# Shaping a helical minibinder against glutaredoxin 2

This site on glutaredoxin 2 from Actinomycetes poses a problem of mixed chemistry. Acidic side chains lie next to a hydrophobic patch of leucine and phenylalanine, with basic residues along its edge. A binder has to cover the nonpolar surface while leaving each charge either a partner or access to water. All the structures and binding effects described here are computed, and none has been measured.

The target sequence: MKATLGITLIGRQGCHLCEEAQNILAGVIARFAAENPLIEYVIDDVDVDSDLELRDKYSDEVPVLLINGQQVAFLKFDADRIYSRLGDFAKN

The starting binder, 83 residues long: DEYEEALANARFFVDLYRESSPAEREEIERIFEEEFGKSKLRALKKVLGFGDEVERAFFERLAKSPDVRRKIAAVVRRVLRRR

Computed backbone of the complex, before any changes:
């Protein structure tokens, strides 16, 4: 039986913090996948401005990282904290 | 210079907020909300509970707007005046 991690990055075009977050997240996922080879991933990039509800909820917080629908990081990403949270969600 | 002054005002605001009692914080929050709206207040409250890097990023992005710089200064003045 394989665990599946749903990973959603909510961002905005032209957003420096969002570009930085994408780079950090990509590195963290690569590291986690190498150390956890049996996990499946569903990765989604979302434009906060594509939906009024997203904009109302997240516009002042982007970039936002959701894992399995729960917000685990926003604005400034910390690679080690995100790695730890991926581990938390993979166990359940 | 206006950018740096706004960042100094933001830092001062955070210090005031953190030194304040829960009741005083509610009043400071009302003042902030009047200037910035509910969405930015919601973000601020998340930011202040998270860490210095997230806090810095929040205000650095806000301070890029000249209108926001003036609002930051206005919030600080209103908070100090209620003394």

The binder docks through helices 3 and 4. On helix 3, Ser39, Lys40, Arg42 and Ala43 gather around the target's Asp56 and Asp60, Lys46 reaches its Glu61, Gln71 and Phe74, and Val47 and Phe50 also lie against Phe74. On helix 4, Val54, Ala57, Phe58 and Arg61 cover the target's Leu17, Phe74 and Leu75. Each mutant is made from the incumbent, the best design at that point, and compared with it.

## The hydrophobic patch around Phe74 and Leu75

For binding to the target, K40R/V47E/F50L is predicted to be very harmful. In the incumbent, Lys40 forms a salt bridge with the target's Asp60, Val47 rests on its Phe74, and Phe50 spans its Phe74 and Arg81. The mutant cannot be placed reliably, so its contacts are unknown. A carboxylate against an aromatic ring is a plausible liability, but the three changes cannot be separated.

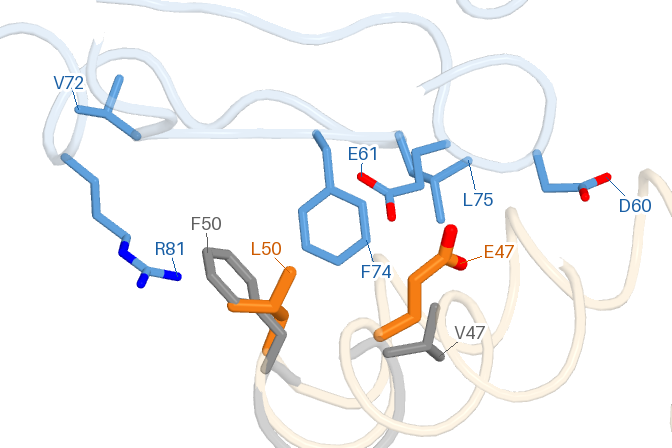
F50L and V47E, overlaid on the earlier design's pose near the target's Phe74 and Arg81, with old side chains gray, new ones orange and target residues blue. Throughout, dashed lines are the polar contacts of just the one model drawn; the text goes by what most predictions agree on, which may be fewer bonds.

After K40S/V47A/F50N/R61K, the binder likely binds far more loosely. Serine gives up the charge that pairs with the target's Asp60, and both side chains at 47 and 50 shrink. Lysine keeps the charge of the binder's Arg61 but lacks its flat guanidinium group, and that arginine both lies against the target's Leu17 and hydrogen-bonds to its Val62 backbone. No convincing complex emerges, and any of these losses could contribute.

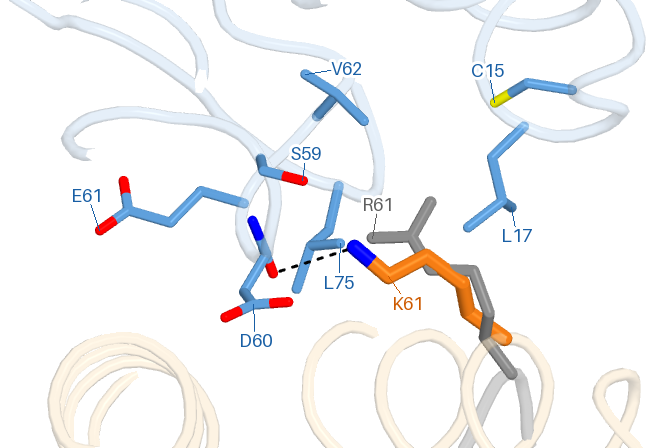
R61K beside the target's Leu17, Glu61 and Val62.

The F58K mutant has a much lower predicted affinity than the incumbent. Here a single change is responsible. The binder's Phe58 sits against the target's Leu75, and with lysine there the docking becomes uncertain. Presumably a flexible, charged chain is a poor substitute for a ring on this nonpolar surface.

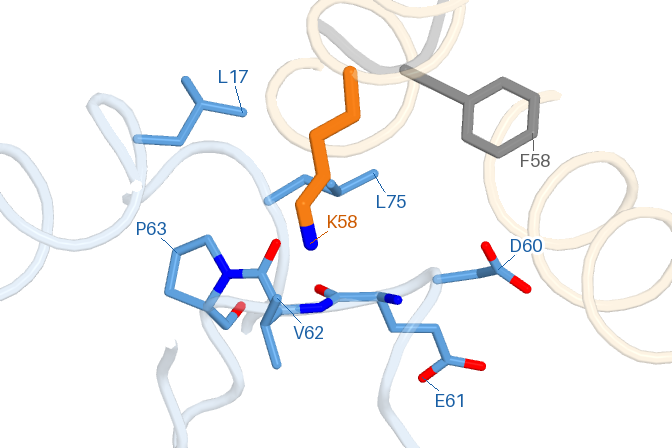
F58K, overlaid on the earlier design's pose near the target's Leu17 and Leu75.

Against the incumbent, F50A is predicted to bind better, and it is carried forward. Alanine keeps the contact with the target's Phe74 and gives up the one with Arg81. A methyl group is evidently enough here, and the ring may have crowded this edge of the site. It also seems unlikely that losing the ring alone explains the earlier mutants with leucine or asparagine at 50.

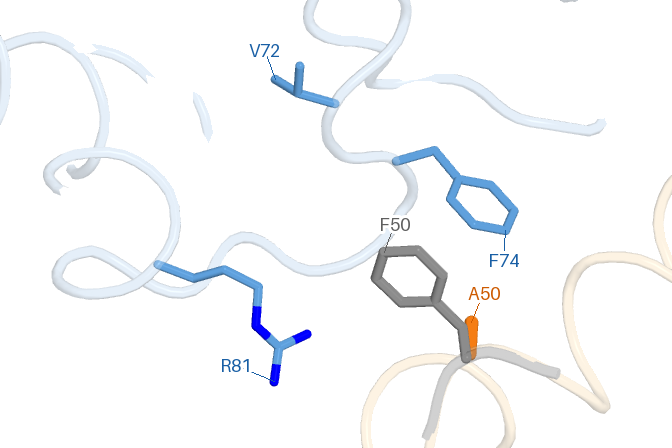
F50A with the target's Val72, Phe74 and Arg81.

## The polar anchors and their neighbours

K40N/V47T/R61F is expected to do severe harm to binding. Asparagine cannot reproduce the binder's salt bridge from Lys40 to the target's Asp60, and threonine brings a hydroxyl toward the target's Phe74. Phenylalanine might still cover the target's Leu17, but its ring cannot donate a hydrogen bond to the Val62 backbone. These remain inferences, because the model settles on no clear arrangement.

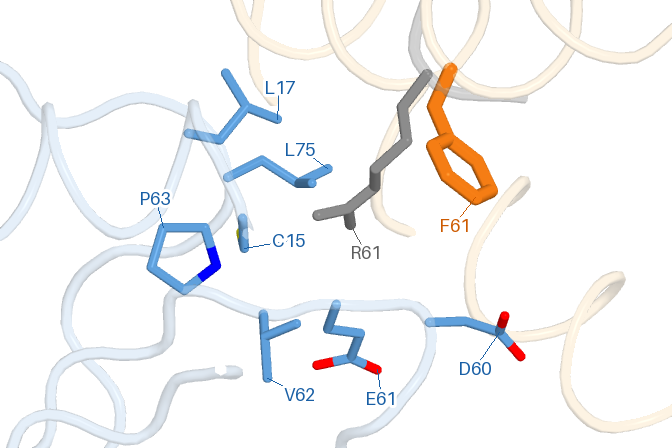
R61F, overlaid on the earlier design's pose near the target's Leu17 and Val62.

With K40P/R42G/V47E/A57T, binding is likely much weaker. The changes remove the side chains that hold the target's Asp60 and the backbone of its Asp56, bring a charge toward its Phe74, and enlarge the alanine lying on its Leu17. Proline and glycine also tend to destabilize helices, so the loss of a defined binding mode could reflect damage to helix 3 itself.

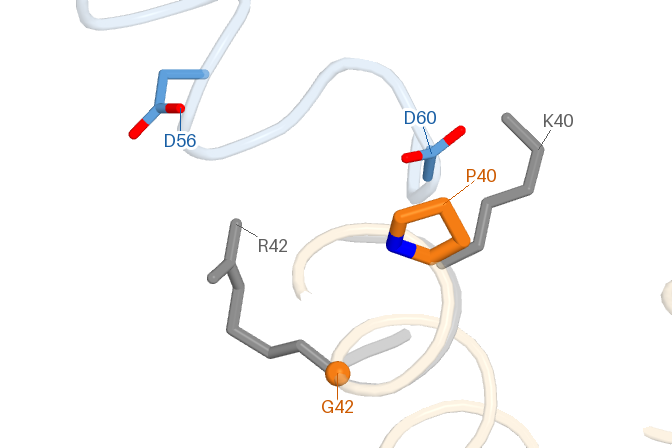
K40P and R42G, overlaid on the earlier design's pose beside the target's Asp56 and Asp60.

For S39P/K40R/V54A, computed affinity falls far below the incumbent's. The binder's Ser39 hydrogen-bonds to the target's Asp60, which proline cannot do, and arginine alters the geometry of the charged partner next door. The binder's Val54 touches both Phe74 and Leu75 on the target, so trimming it may leave a gap. With no trustworthy pose, the blame stays shared.

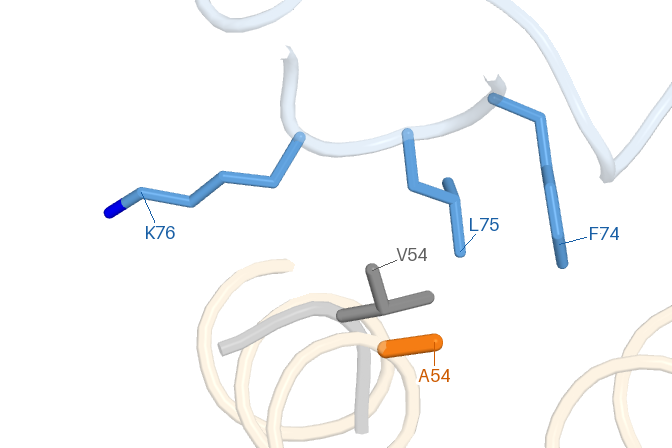
V54A facing the target's Phe74, Leu75 and Lys76.

## The binder's scaffold and contact face

Y17V is predicted to bind about as well as the incumbent, and is not kept. The binder's position 17 is on helix 1, and neither tyrosine nor valine makes a lasting contact with the target, which fits the indifference.

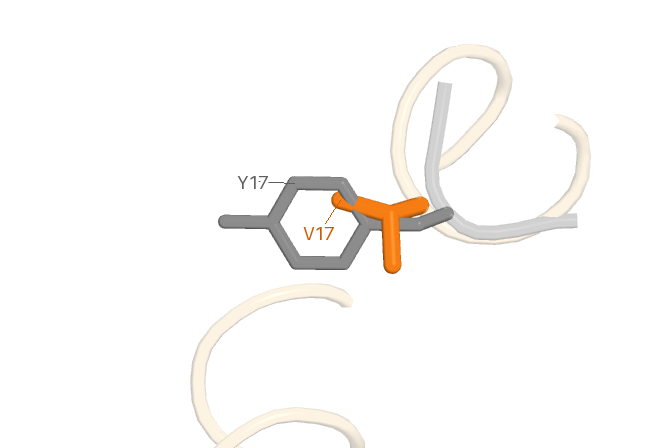
Y17V, with no target residue near enough to draw.

For binding, F58L is predicted to be strongly detrimental. Leucine still packs against the target's Leu75, and the binder's Arg61 even gains a hydrogen bond to the backbone of the target's Asp60, so the contacts alone do not explain the drop. Taken with F58K, it suggests that position 58 needs the size and flat shape of phenylalanine as well as its hydrophobicity.

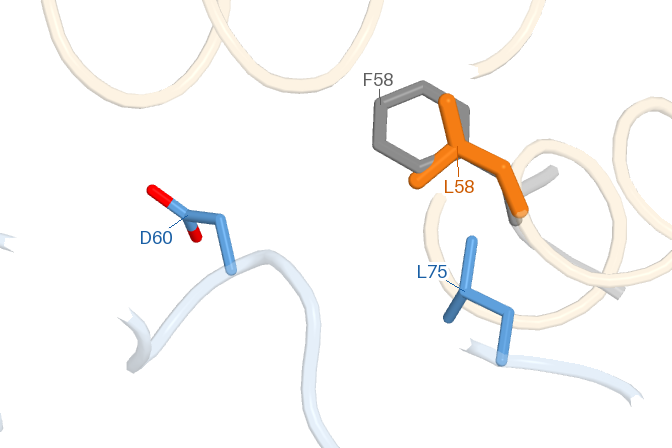
F58L with the target's Asp60 and Leu75.

After A43R/V54F/K64Q, the binder likely holds the target far less tightly. Its Ala43 lies directly against the target's Asp60 and its Val54 against Phe74 and Leu75, while its Lys64 has no consistent partner. The mutant finds no dependable docking. Arginine near an aspartate looks attractive on paper, but both it and the new phenylalanine may be too bulky for these spaces.

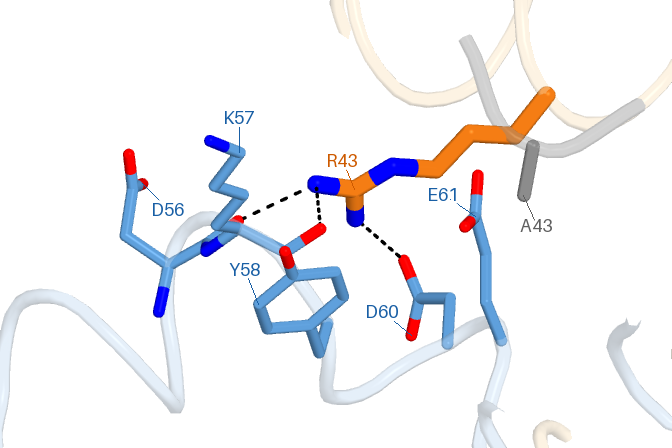
A43R among the target's Asp56, Asp60 and Glu61.

## The rim of the hydrophobic patch

The L41G/E53D/R82A mutant has a higher predicted affinity and becomes the incumbent. On the binder, Glu53 only grazes the target's Lys76, whereas the shorter Asp53 settles against it, plausibly holding its negative charge in a better place on this basic rim. Binder positions 41 and 82 make no stable contact before or after. E53D is the visible difference at the interface, but the gain belongs to the set.

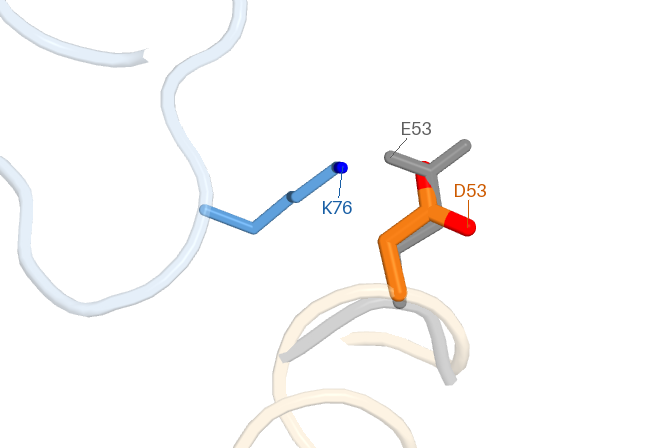
E53D next to the target's Lys76.

Compared with that incumbent, F12E/L44M/V47A is expected to bind better, and all three changes stay. Where the binder's Val47 presses on the target's Phe74, alanine merely brushes Phe74 and Leu75. Binder positions 12 and 44 have no persistent target contact in either form. Lighter packing is no obvious reason for a gain, though the helices may seat more comfortably. Alanine at 47 is at least tolerated, which points toward the other changes in K40S/V47A/F50N/R61K.

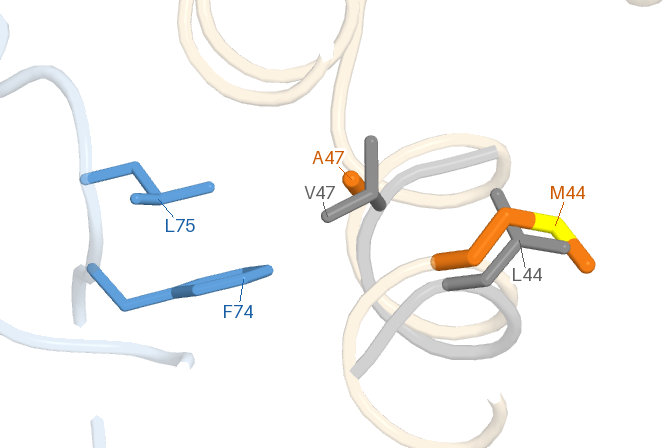
V47A and L44M, shown with the target's Phe74 and Leu75.

## The chain ends and the docking helices

R83Q is predicted to be inconsequential for binding, so arginine stays. This is the binder's C-terminal residue, and neither side chain engages the target steadily. Its charge appears to matter little.

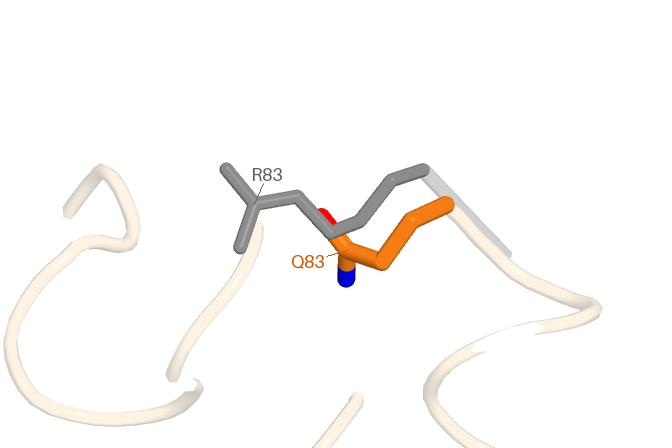
R83Q, with no target residue within drawing range.

With R42Q/A43G/V54A, the binder likely binds much more weakly. Glutamine is a shorter, neutral replacement for the arginine that hydrogen-bonds to the target's Asp56 backbone. Glycine removes the methyl group against the target's Asp60, and alanine offers less surface to its Phe74 and Leu75. The complex is again poorly defined. Both mutants containing V54A fare badly, which is suggestive, although neither isolates it.

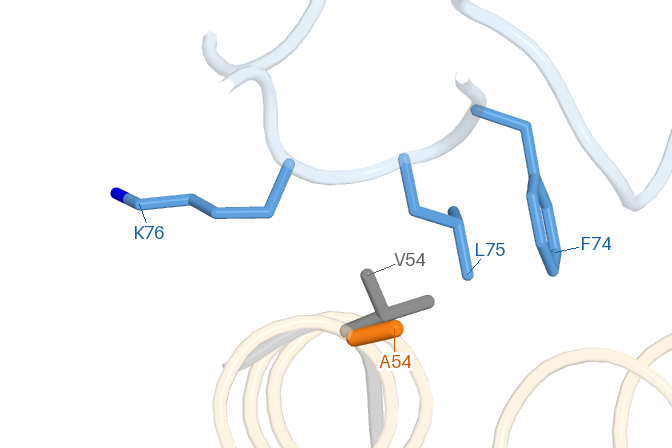
V54A, overlaid on the earlier design's pose by the target's Phe74, Leu75 and Lys76.

For A57S/F58W/R61E, predicted affinity is far lower than the incumbent's. Serine brings a hydroxyl to the target's Leu17, and tryptophan a larger ring to its Leu75. Glutamate cannot donate the binder's hydrogen bond to the target's Val62 backbone, and it may be repelled by the target's Asp60 and Glu61. No credible pose remains to tell these effects apart.

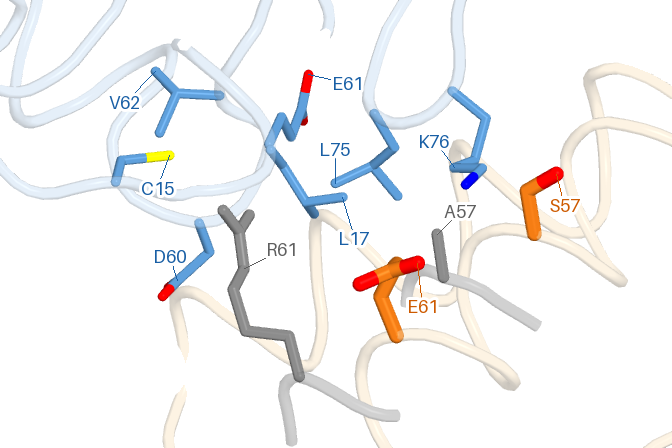
R61E and A57S near the target's Leu17, Asp60, Glu61, Val62 and Leu75.

Set against the incumbent, A47N/A57V/F58H is predicted to bind far worse. Asparagine and histidine put polar groups where the binder meets the target's Phe74 and Leu75, and valine adds a branch against its Leu17. The placement is too uncertain to read contacts from, but the result fits the sensitivity of position 58 seen in the single changes.

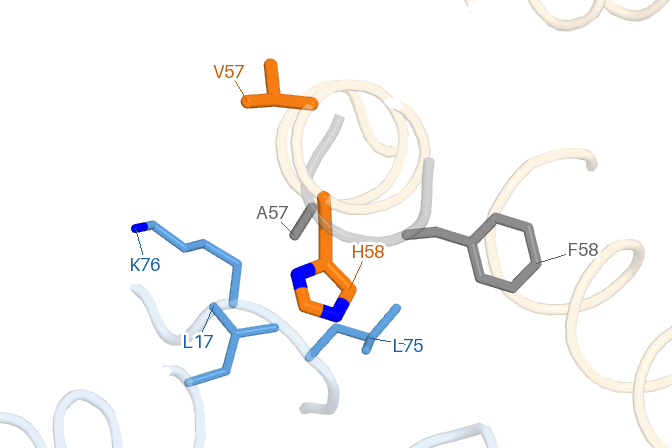
A57V and F58H, overlaid on the earlier design's pose near the target's Leu17, Leu75 and Lys76.

D1S/A8R/N9L/V68D is predicted to benefit binding and is carried forward. These positions lie at the binder's N-terminus, on helix 1 and on helix 5, and none is in steady contact with the target before or after. The contacts offer no explanation, though an indirect effect on the helical bundle is possible.

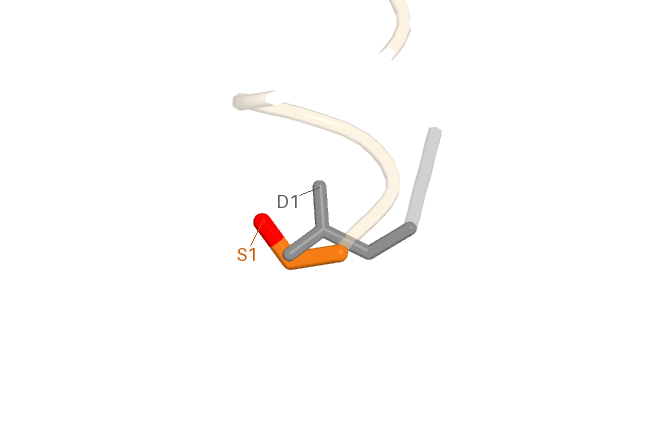
D1S, with no target residue close enough to show.

## The assembled interface

The best design overall combines F50A, L41G/E53D/R82A, F12E/L44M/V47A and D1S/A8R/N9L/V68D. It is predicted to bind far better than the starting design, with a confidently modelled interface. In this complex the binder's Ala47 and Ala50 both rest on the target's Phe74. Its Asp53 lies against the target's Lys76 and forms a salt bridge with Arg81, the residue that the binder's Phe50 originally touched.

Its sequence: SEYEEALRLAREFVDLYRESSPAEREEIERIFEEEFGKSKGRAMKKALGAGDDVERAFFERLAKSPDDRRKIAAVVRRVLRAR

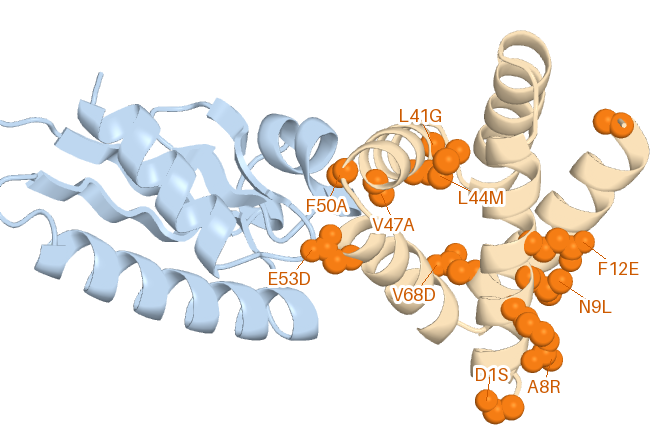
The whole final complex, with the target pale blue, the binder pale orange and the side chains that differ from the start as orange spheres.

## What this target wants

On the hydrophobic patch, the predictions favor a close fit. The clearest preference is for phenylalanine at binder position 58, against the target's Leu75. Next to it, the favored arrangement has valine at 54 across the target's Phe74 and Leu75, and alanines at 47 and 50 on Phe74 and at 57 on Leu17. Of these four positions, only 50 is tested alone.

Around the patch, the predictions favor complementary polar groups. The binder's Ser39, Lys40 and small Ala43 serve the target's Asp60, while Arg42 and Arg61 hydrogen-bond to the target backbone at Asp56 and Val62. The binder's Lys46, never varied, pairs with the target's Glu61 and Gln71, and an aspartate at 53 suits the target's Lys76 and Arg81.

The models argue against replacing the binder's Phe58, even with leucine, and against a phenylalanine at 50. More tentatively, since the evidence comes from combined changes, they disfavor polar groups on the hydrophobic patch, altered size at 43, 54 or 57, and loss of the hydrogen-bond donors at 39, 40, 42 and 61. Positions away from the contact face leave more freedom and may improve predicted binding indirectly.